# Reshaping an antibody interface with a YolD-like protein

The starting design is an antibody Fv that sits against a helix of its target, a YolD-like protein from Campylobacter.

Target sequence: MKNDRAKIFSSFNPLSTLSKALREQERQASQKLEIDEAKAYENLEILSTLKPGDNISLTYHDGFDCIHLSGLTTQINLKLQKINIAKTEINFNDIYDITKNS

Starting design: VH: QVQLLQGGAGLLKPSETLSLTCAVYGGSLSNLVISWIRQPPGKGLEWIGEIRHDGSTNYNPSLESRISISVDTSKNQVFLRVRFVTAADTAVYFCSGSYGGSGPLRVLPIWGQGTMVTVSS VL: DIVMTQSPLSLPVTPGEPASISCRSSQSLGAEYGPGRLVWYLQKPGQAPHLLIYLALLLHSGVPGRFSGSGSGTDFTLKISRVEVEDVGVYYCMQTARLPLTFGQGTKLEIK

Predicted complex (target, then binder):
């Protein structure tokens, strides 16, 4: 429902308290970064609990840049390892971080 | 890569206490839930219990009165004790690790090499 | 406790042929929207078990694509599309839905 409003400019966080950490993370993610096994399993634990309509925030590599995206899950396919937020389809392997919003 | 290294093999007499160690390499124990699993010779697998990074435990009710699992995070080690052993406790004992989390995802991707324990009759 | 029942218990196969192993649980292992909370392990002779498939469906890193998992609720299947000699060993399913964690009896896959 709100997924069409997701923006690519998330790397410039106007809330300056996060901007240093996000810029550092984004600079390394211009090359696709590998996450460690513990983080991968943390992400998968969250992904395995998702259902349509859950509000989430995630950071992923879209093939070019590190993107931060928030919105409602519209579809999740564990067998194909894909999640949709509106019309954006994201492979699990490209996810750096995911959290459920309250 | 996280790896689990178990201590040596043991011969025990009935009524003795079995003590085993599981050491964590290549990662922090605080990121893991460590399980103990045993396998009698030629038989299947039995989950003994688990310990989380905060020291909380869950035990198989069938063994609960005789077992304790503890952790020493400064040494990156987990310990299993089984009291009052009998010949029925003869088995290969494995430690296994899953990455911690609040969900029910108890996938055990990391296994130690196993420790053979024999209790003489 | 959730009882896990595997069939067959012994599975002789010829290399290159498919294999299929069934695992049934005494209670449902899945939530309405979630996958079955089921894991498959292979224990090769003389080794610890190693992870093949988790959440009933997902291949662990490094597991060959000839392995697949399926099923939901109480009925689950592991398939090998073309058995190779290195696939020999005992296959165990394990449920992760409730404590205590429980395993099936094992299926011994052997080359004819």
């Amino acid at each position: 429902m709100k997924n069409d409003r997701a923006k690519i400019f998330s790397s410039f966080n106007p809330l300056s308290t996060l901007s240093k950490a996000l810029r550092e993370q984004e600079r390394q993610a211009s090359q696709k970064l590998e996450i460690d096994e513990a983080k991968a399993y943390e992400n998968l634990e969250i992904l395995s609990t998702l259902k349509p309509g859950d509000n989430i925030s995630l950071t992923y590599h879209d093939g070019f840049d590190c993107i931060h995206l928030s919105g409602l899950t519209t579809q999740i396919n564990l067998k194909l390892q894909k999640i949709n937020i509106a019309k954006t389809e994201i492979n699990f392997n490209d996810i750096y971080d995911i959290t459920k919003n309250s | 890569q996280v790896q689990l290294l178990q201590g040596g093999a043991g011969l025990l007499k009935p009524s003795e206490t079995l003590s085993l160690t599981c050491a964590v390499y290549g990662g922090s124990l605080s990121n893991l839930v460590i399980s103990w699993i045993r396998q009698p010779p030629g038989k299947g697998l039995e989950w003994i219990g688990e310990i989380r990074h905060d020291g909380s435990t869950n035990y198989n009710p069938s063994l609960e009165s005789r077992i304790s699992i503890s952790v020493d995070t400064s040494k990156n080690q987990v310990f299993l004790r089984v009291r009052f052993v009998t010949a029925a406790d003869t088995a290969v004992y494995f430690c296994s690790g899953s990455y911690g989390g609040s969900g029910p995802l108890r996938v055990l991707p990391i296994w130690g090499q196993g420790t053979m324990v024999t209790v003489s009759s | 406790d959730i009882v896990m029942t595997q069939s067959p218990l012994s599975l002789p196969v010829t290399p290159g042929e498919p294999a299929s192993i069934s695992c049934r649980s005494s209670q449902s292992l899945g939530a309405e929207y979630g996958p079955g909370r089921l894991v498959w392990y292979l224990q090769k002779p003389g080794q610890a078990p190693h992870l093949l498939i988790y959440l009933a469906l997902l291949l662990h890193s490094g597991v060959p694509g000839r392995f697949s998992g399926s099923g939901s609720g109480t009925d689950f299947t592991l398939k090998i599309s073309r058995v190779e000699v290195e696939d020999v060993g005992v296959y165990y399913c394990m449920q992760t839905a409730r404590l205590p964690l429980t395993f099936g009896q094992g299926t011994k896959l052997e080359i004819k």

Residues are numbered sequentially along each chain, and antibody residues are marked heavy or light. Every structure and binding outcome here comes from computation, not experiment.

In CDR-H3, heavy Tyr99 lies against target Glu37, Ala38 and Tyr41 and hydrogen bonds to Glu37. Heavy Val107 and Pro109 also meet target Tyr41, heavy Leu105 covers target Leu44 and Glu45, and the heavy Gly103 backbone bonds to that glutamate.

Light Tyr54, Leu55 and Leu58 gather around target Leu44. Light His60 hydrogen bonds to target Tyr41 and light Arg37 to target Ser48, while light Pro35 reaches Leu78 in a target loop.

## The loops along the target helix

Variant 1 combines heavy Thr57Ser with light Pro35Ala and is expected to enhance affinity. Heavy position 57, in CDR-H2, has no lasting target contact with either side chain. In CDR-L1, proline rests on target Leu78, whereas alanine only grazes Leu78 and Ser48. Less contact does not explain a gain, though removing proline's ring may free the backbone to settle better. Both changes enter the parent sequence, the best design so far, from which each new variant is made.

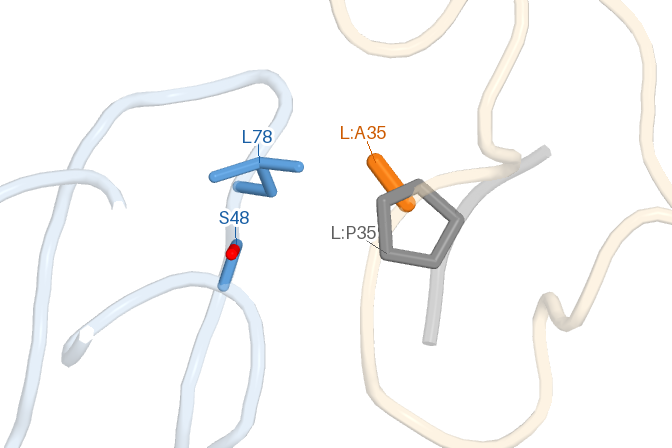
Light Pro35Ala beside target Ser48 and Leu78, with the old side chain gray, the new one orange and target residues blue. These views use one predicted model apiece and draw its polar contacts as dashes; a bond that most other predictions lack is treated as absent in the text.

Heavy Pro104Arg and Pro109Val, in variant 2, are also expected to enhance affinity. Heavy Pro104 only brushes target Glu45, but arginine lies against it and adds a backbone hydrogen bond. Heavy Gly101 and Ser102 gain bonds to the same glutamate. Heavy Val109 keeps the contact with target Tyr41, although heavy Val107 loses its hold there. Arginine's positive charge and backbone NH plausibly suit this acidic surface, but the two changes are not separated. Both are carried forward.

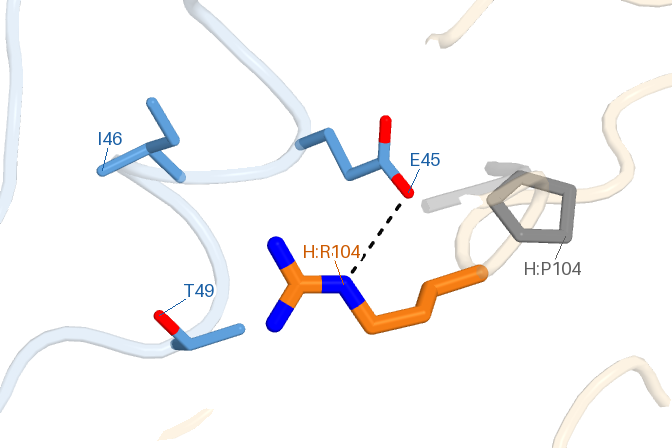
Heavy Pro104Arg with target Glu45, Ile46 and Thr49.

Variant 3, heavy Ser102Glu with light Leu55Ser, is expected to reduce affinity greatly. In the parent sequence, heavy Ser102 bonds to target Glu45, and light Leu55 covers target Leu44 and Ser48. The variant cannot be placed reliably on the target, so repulsion between glutamates and lost hydrophobic cover are only possible causes. Neither change is kept.

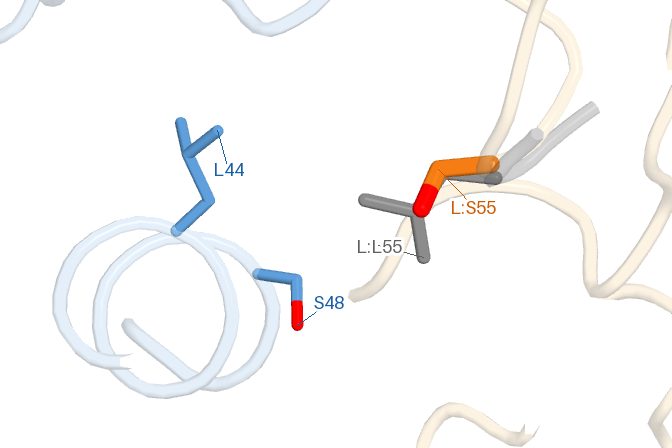
Light Leu55Ser with target Leu44 and Ser48.

With heavy Leu105Asn and light Tyr54Val, variant 4 is expected to leave affinity about the same. Asparagine gives up leucine's contacts with target Leu44 and Glu45, and the light framework valine meets target Tyr41 instead of Leu44. Heavy Gly101 and Ser102 lose their bonds to target Glu45. New bonds from heavy Tyr99 to target Glu37 and light His60 to target Tyr41 may compensate. The parent sequence stays.

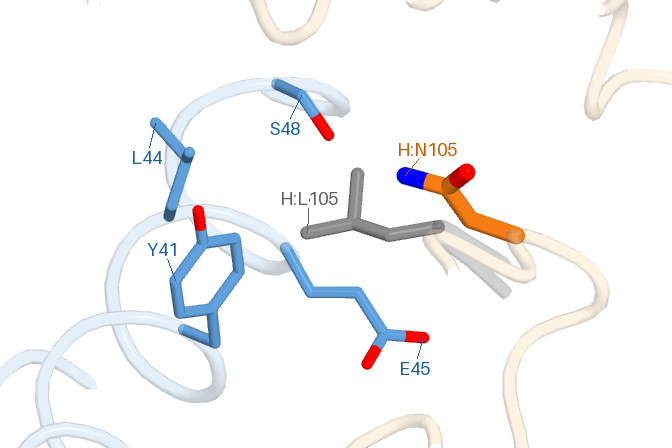
Heavy Leu105Asn with target Tyr41, Leu44, Glu45 and Ser48.

Variant 5 pairs heavy Tyr99Phe with heavy Leu105Tyr, and a large reduction in affinity is expected. The first change removes a hydroxyl near target Glu37, and the second puts a bulky ring where leucine fits against target Leu44 and Glu45. Crowding is plausible, but there is no dependable model of the complex to show it. The pair is dropped.

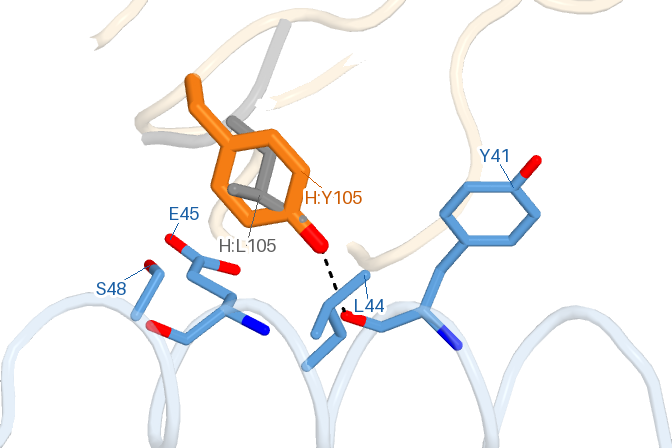
Heavy Leu105Tyr with target Tyr41, Leu44, Glu45 and Ser48.

## Around target Ser48 and the edges of the site

Light Ala35Pro and Leu57Phe make variant 6, which is expected to reduce affinity. Proline again rests on target Leu78, and the CDR-L2 phenylalanine reaches both target Leu78 and Lys79, where leucine meets only Lys79. Light Leu55, however, slips off target Ser48. Added contact with the target loop seems a poor trade for fit at the helix, and neither change is retained.

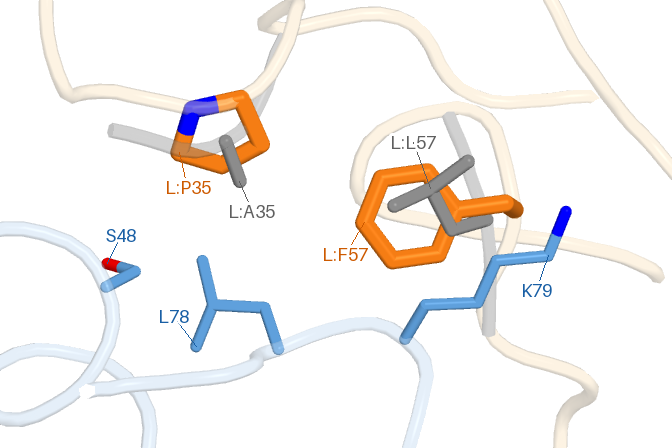
Light Leu57Phe and Ala35Pro with target Ser48, Leu78 and Lys79.

Variant 7 carries light Arg37Ala, Leu55Phe and Leu57Trp and is expected to reduce affinity sharply. Phenylalanine keeps the contacts with target Leu44 and Ser48, and tryptophan spans target Leu78 and Lys79. Alanine cannot replace the hydrogen bonds from light Arg37 to the side chain and backbone of target Ser48. Their loss is a likely contributor, although the larger rings may also carry a cost. All three changes are set aside.

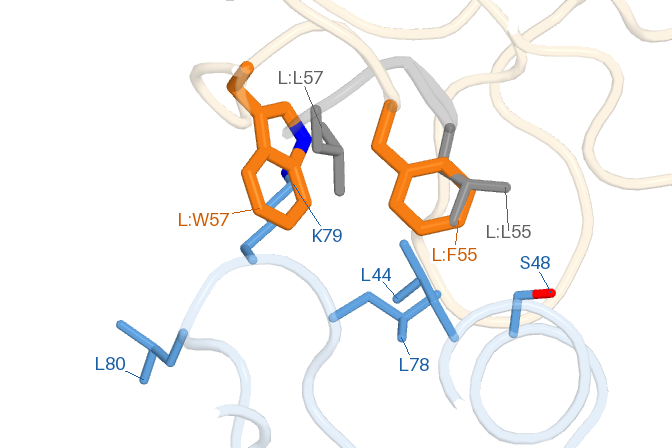
Light Leu55Phe and Leu57Trp with target Leu44, Ser48, Leu78, Lys79 and Leu80.

In variant 8, heavy Ser102Arg and light Arg37His are expected to reduce affinity. The new arginine only skims target Glu45, to which serine hydrogen bonds, and heavy Gly101 loses its bond there too. Histidine, shorter than the arginine it replaces, no longer holds target Ser48. A positive charge near an acid evidently does not guarantee a useful pairing. The parent sequence is unchanged.

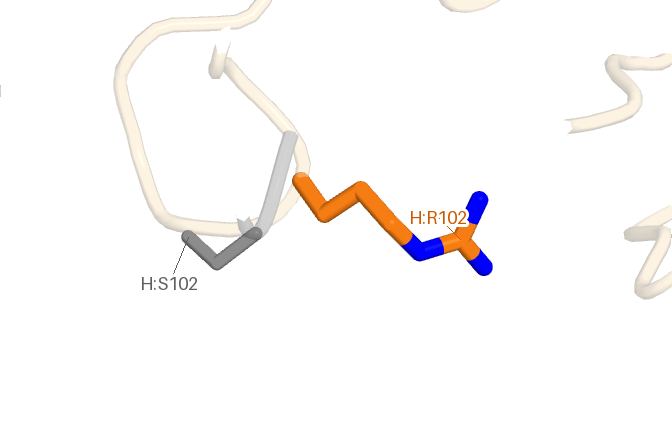
Heavy Ser102Arg, with the old binder overlaid on the new pose and no target residue near enough to draw.

Variant 9 introduces heavy Asn31Asp and Leu105Gly, with a steep reduction in expected affinity. In the parent sequence, heavy Asn31 of CDR-H1 touches target Ala38, and heavy Leu105 covers target Leu44 and Glu45. No trustworthy arrangement emerges for the variant. Aspartate may be repelled by the acidic surface, while glycine may leave a gap and loosen CDR-H3. Both are discarded.

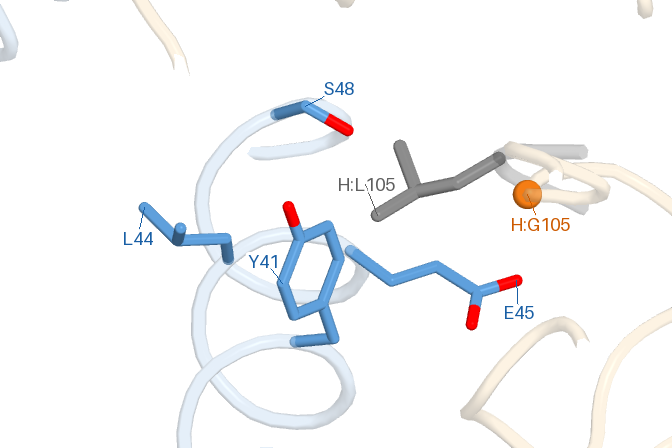
Heavy Leu105Gly with target Tyr41, Leu44, Glu45 and Ser48.

Heavy Ser30Arg with light Gly34Gln, variant 10, is expected to have little effect on affinity. Heavy position 30 makes no stable contact before or after. Light Gly34 grazes target Leu78, whereas glutamine settles against target Thr49. The backbone of target Ser48 gains a bond to light Ala35 and loses its bond to light Arg37, perhaps an even exchange. Neither change is adopted.

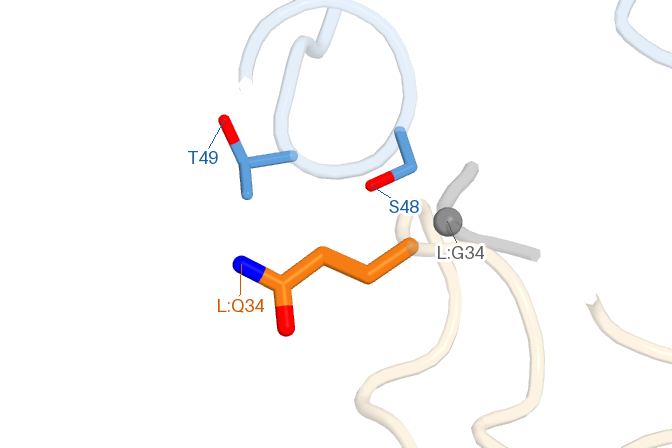
Light Gly34Gln with target Ser48 and Thr49.

## CDR-H3 and the start of the target helix

Variant 11 brings together heavy Ser98Ala, Tyr99Phe and Gly101Tyr and is expected to enhance affinity. Heavy position 98 has no lasting contact either way, and heavy Phe99 keeps target Glu37 and Tyr41 while releasing Ala38. Where glycine offers only a backbone bond to target Glu45, heavy Tyr101 lies across target Ala38, Lys39 and Glu42, hydrogen bonds to Asp36, and bonds through its backbone to Glu42.

Heavy Ser102 and Gly103 also move their bonds from target Glu45 to Glu42, and heavy Arg104 loses its backbone bond to Glu45. Tyrosine's broad ring and polar tip plausibly anchor this arrangement, though no change is tested alone. Phenylalanine is tolerated at heavy 99 here, which casts suspicion on heavy Leu105Tyr in variant 5. All three changes join the parent sequence.

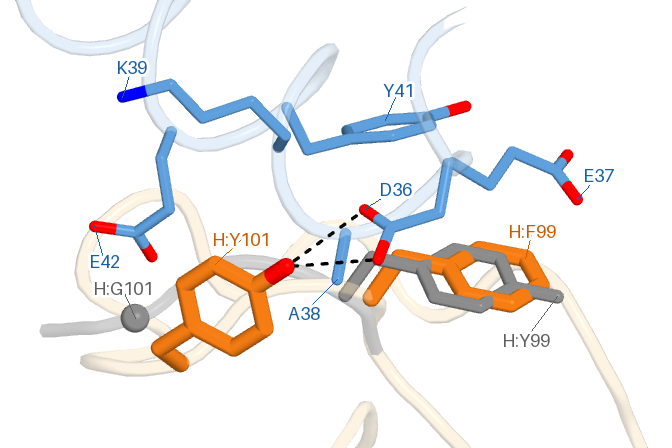
Heavy Gly101Tyr and Tyr99Phe with target Asp36, Glu37, Ala38, Lys39, Tyr41 and Glu42, the old binder overlaid on the new pose.

For variant 12, heavy Phe99Tyr and Gly100Ala, the expectation is greatly reduced affinity. The restored tyrosine bonds to target Glu37 and regains Ala38, while alanine loses glycine's faint contact with target Ala38 and Glu42. Heavy Asn31 and Tyr101 both leave target Ala38, and Tyr101 loses its bond to target Asp36. The loop may need glycine's flexibility, or the two tyrosines may compete for space. The parent sequence stands.

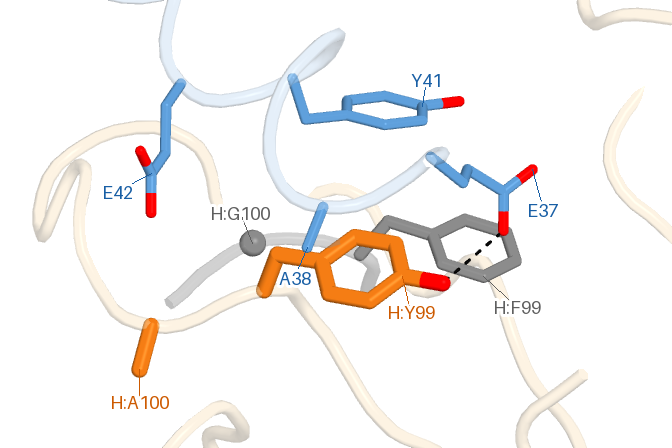
Heavy Phe99Tyr and Gly100Ala with target Glu37, Ala38, Tyr41 and Glu42.

Variant 13, heavy Tyr101Lys plus Arg106Gly, is expected to reduce affinity. Heavy position 106 has no stable contact in either form. Lysine keeps the backbone bond to target Glu42 but, despite its charge, replaces none of tyrosine's side-chain contacts. Heavy Ser102 and Gly103 release target Glu42, and the serine returns to Glu45, suggesting that the ring helps position its neighbours. Neither change is kept.

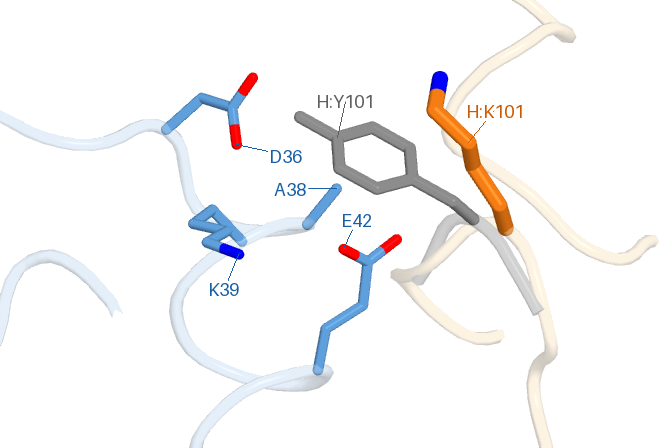
Heavy Tyr101Lys with target Asp36, Ala38, Lys39 and Glu42.

Combining heavy Tyr101Lys with light Ala35Pro and Ala97Leu in variant 14 is likewise expected to reduce affinity. Lysine again retains only its backbone bond. In the parent sequence, light Ala35 now bonds backbone to backbone with target Ser48, and proline trades this for contact with target Leu78. Light position 97, in CDR-L3, stays out of steady contact. Both chains may contribute to the loss, and the variant is dropped.

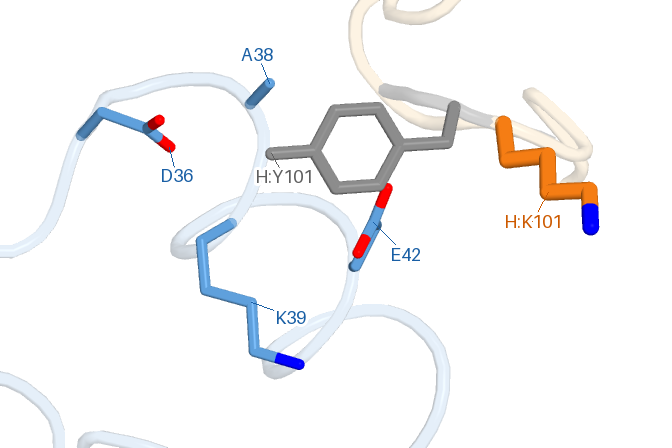
Heavy Tyr101Lys in variant 14, beside target Asp36, Ala38, Lys39 and Glu42.

Variant 15 joins heavy Tyr101Lys to heavy Val107Ile, and reduced affinity is expected. The larger isoleucine sits against target Tyr41, which valine scarcely reaches. This apparently cannot offset losing the tyrosine's contacts and the bonds from heavy Ser102 and Gly103 to target Glu42. The parent sequence remains.

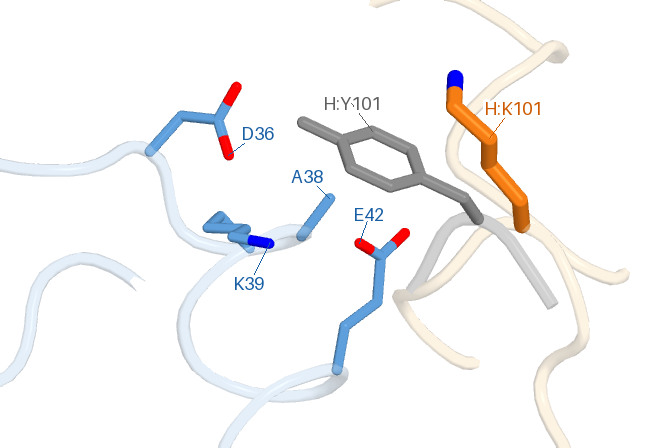
Heavy Tyr101Lys in variant 15, beside target Asp36, Ala38, Lys39 and Glu42.

## The flanking loops, CDR-H1 and CDR-L1

Heavy Asn31Trp and Tyr101Leu, in variant 16, are expected to reduce affinity. Tryptophan touches target Ala38 as asparagine does. Leucine loses tyrosine's contacts and merely brushes target Glu45, while heavy Ser102 and Gly103 shift their bonds from target Glu42 back to Glu45. Hydrophobic bulk alone seems insufficient at heavy 101, and neither change is taken up.

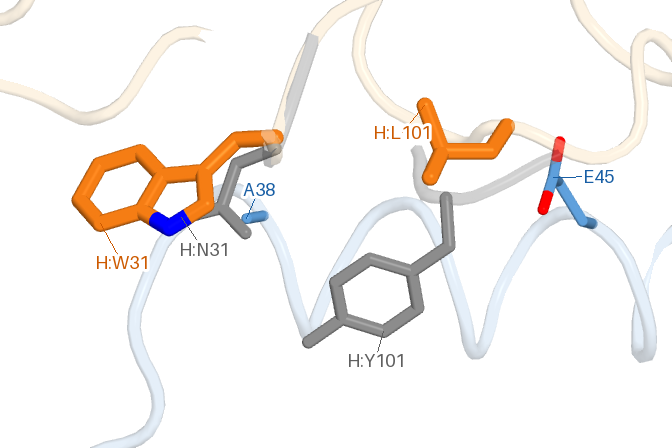
Heavy Tyr101Leu and Asn31Trp with target Ala38 and Glu45, the old binder overlaid on the new pose.

Variant 17 contains light Ala35Pro and Ala97Leu and is expected to reduce affinity. Light position 97 again makes no lasting contact. Proline touches target Ser48 and Leu78 but loses alanine's backbone bond, as fits a residue with no backbone NH. Since heavy Tyr101 is intact, this light pair is unfavorable by itself, and proline is the likelier cause given variants 1 and 6. The pair is not kept.

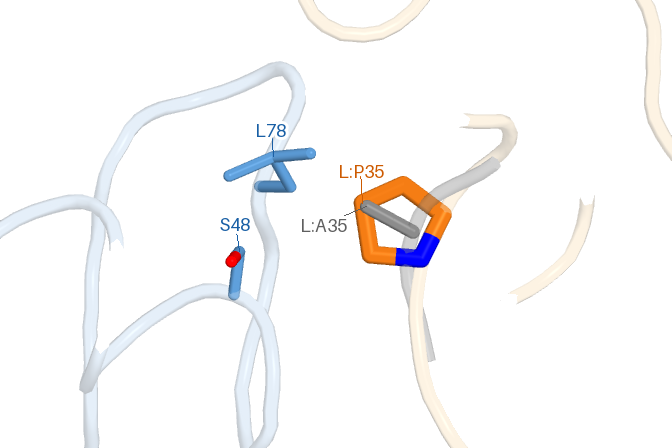
Light Ala35Pro with target Ser48 and Leu78.

In variant 18, heavy Asn31Asp and Ser102Tyr are expected to reduce affinity. Aspartate still touches target Ala38 but brings a like charge close to target Asp36. Tyrosine leans on target Glu42 and keeps the backbone bond, yet loses serine's side-chain bond. Light Ala35 also loses its bond to target Ser48. Repulsion and lost hydrogen bonding may both matter, and the parent sequence is retained.

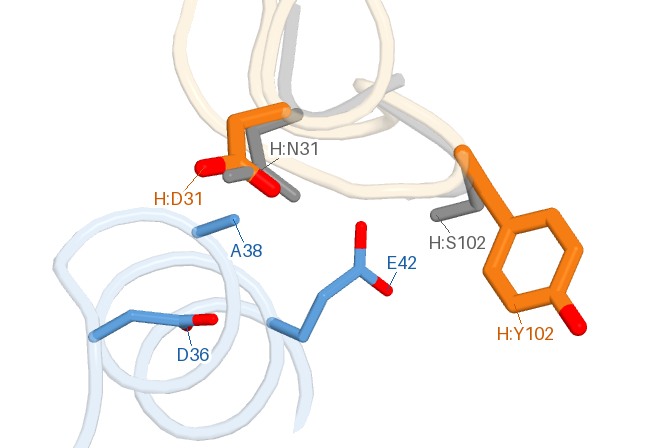
Heavy Asn31Asp and Ser102Tyr with target Asp36, Ala38 and Glu42.

## The whole interface

The best design is variant 11, carrying heavy Thr57Ser, Ser98Ala, Tyr99Phe, Gly101Tyr, Pro104Arg and Pro109Val with light Pro35Ala. Together these are expected to enhance affinity greatly over the start, and the interface is predicted with moderate confidence.

Final design: VH: QVQLLQGGAGLLKPSETLSLTCAVYGGSLSNLVISWIRQPPGKGLEWIGEIRHDGSSNYNPSLESRISISVDTSKNQVFLRVRFVTAADTAVYFCSGAFGYSGRLRVLVIWGQGTMVTVSS VL: DIVMTQSPLSLPVTPGEPASISCRSSQSLGAEYGAGRLVWYLQKPGQAPHLLIYLALLLHSGVPGRFSGSGSGTDFTLKISRVEVEDVGVYYCMQTARLPLTFGQGTKLEIK

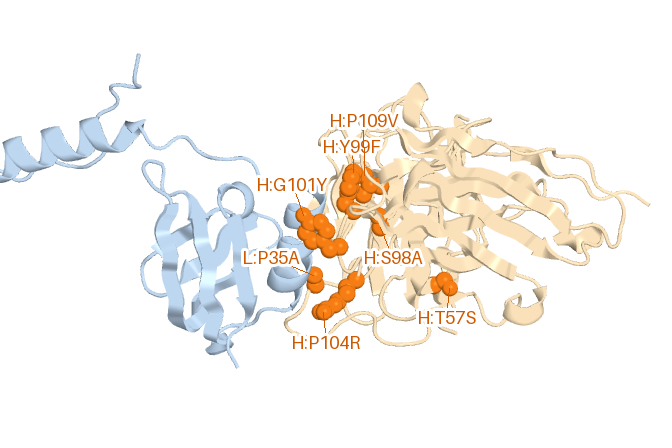
The final complex, with the target pale blue, the binder pale orange and side chains that differ from the start as orange spheres.

Because the changes come in groups, preferences at single positions are inferences. At the acidic start of the target helix, the predictions favor tyrosine at heavy 101, covering target Ala38, Lys39 and Glu42 and bonding to Asp36. They favor heavy Phe99 and a flexible Gly100 before it, and small heavy Ser102 and Gly103 after it to hydrogen bond with target Glu42.

Around target Tyr41 and Leu44, the favored surface is largely hydrophobic: heavy Leu105 and Val109 with light Tyr54, Leu55 and Leu58, although heavy Asn105 with light Val54 is tolerated. Farther along, heavy Arg104 lies against target Glu45, and light Arg37 forms a salt bridge with it while bonding to target Ser48. Light 35 is best left with a backbone able to bond to that serine.

The predictions disfavor designs with proline at light 35, shorter side chains at light 37, lysine or leucine at heavy 101, larger residues at heavy 102, glycine or tyrosine at heavy 105, or added negative charge at heavy 31 or 102. Variants with larger rings against the target's Leu78 loop show no predicted benefit, so the fit along the helix deserves priority.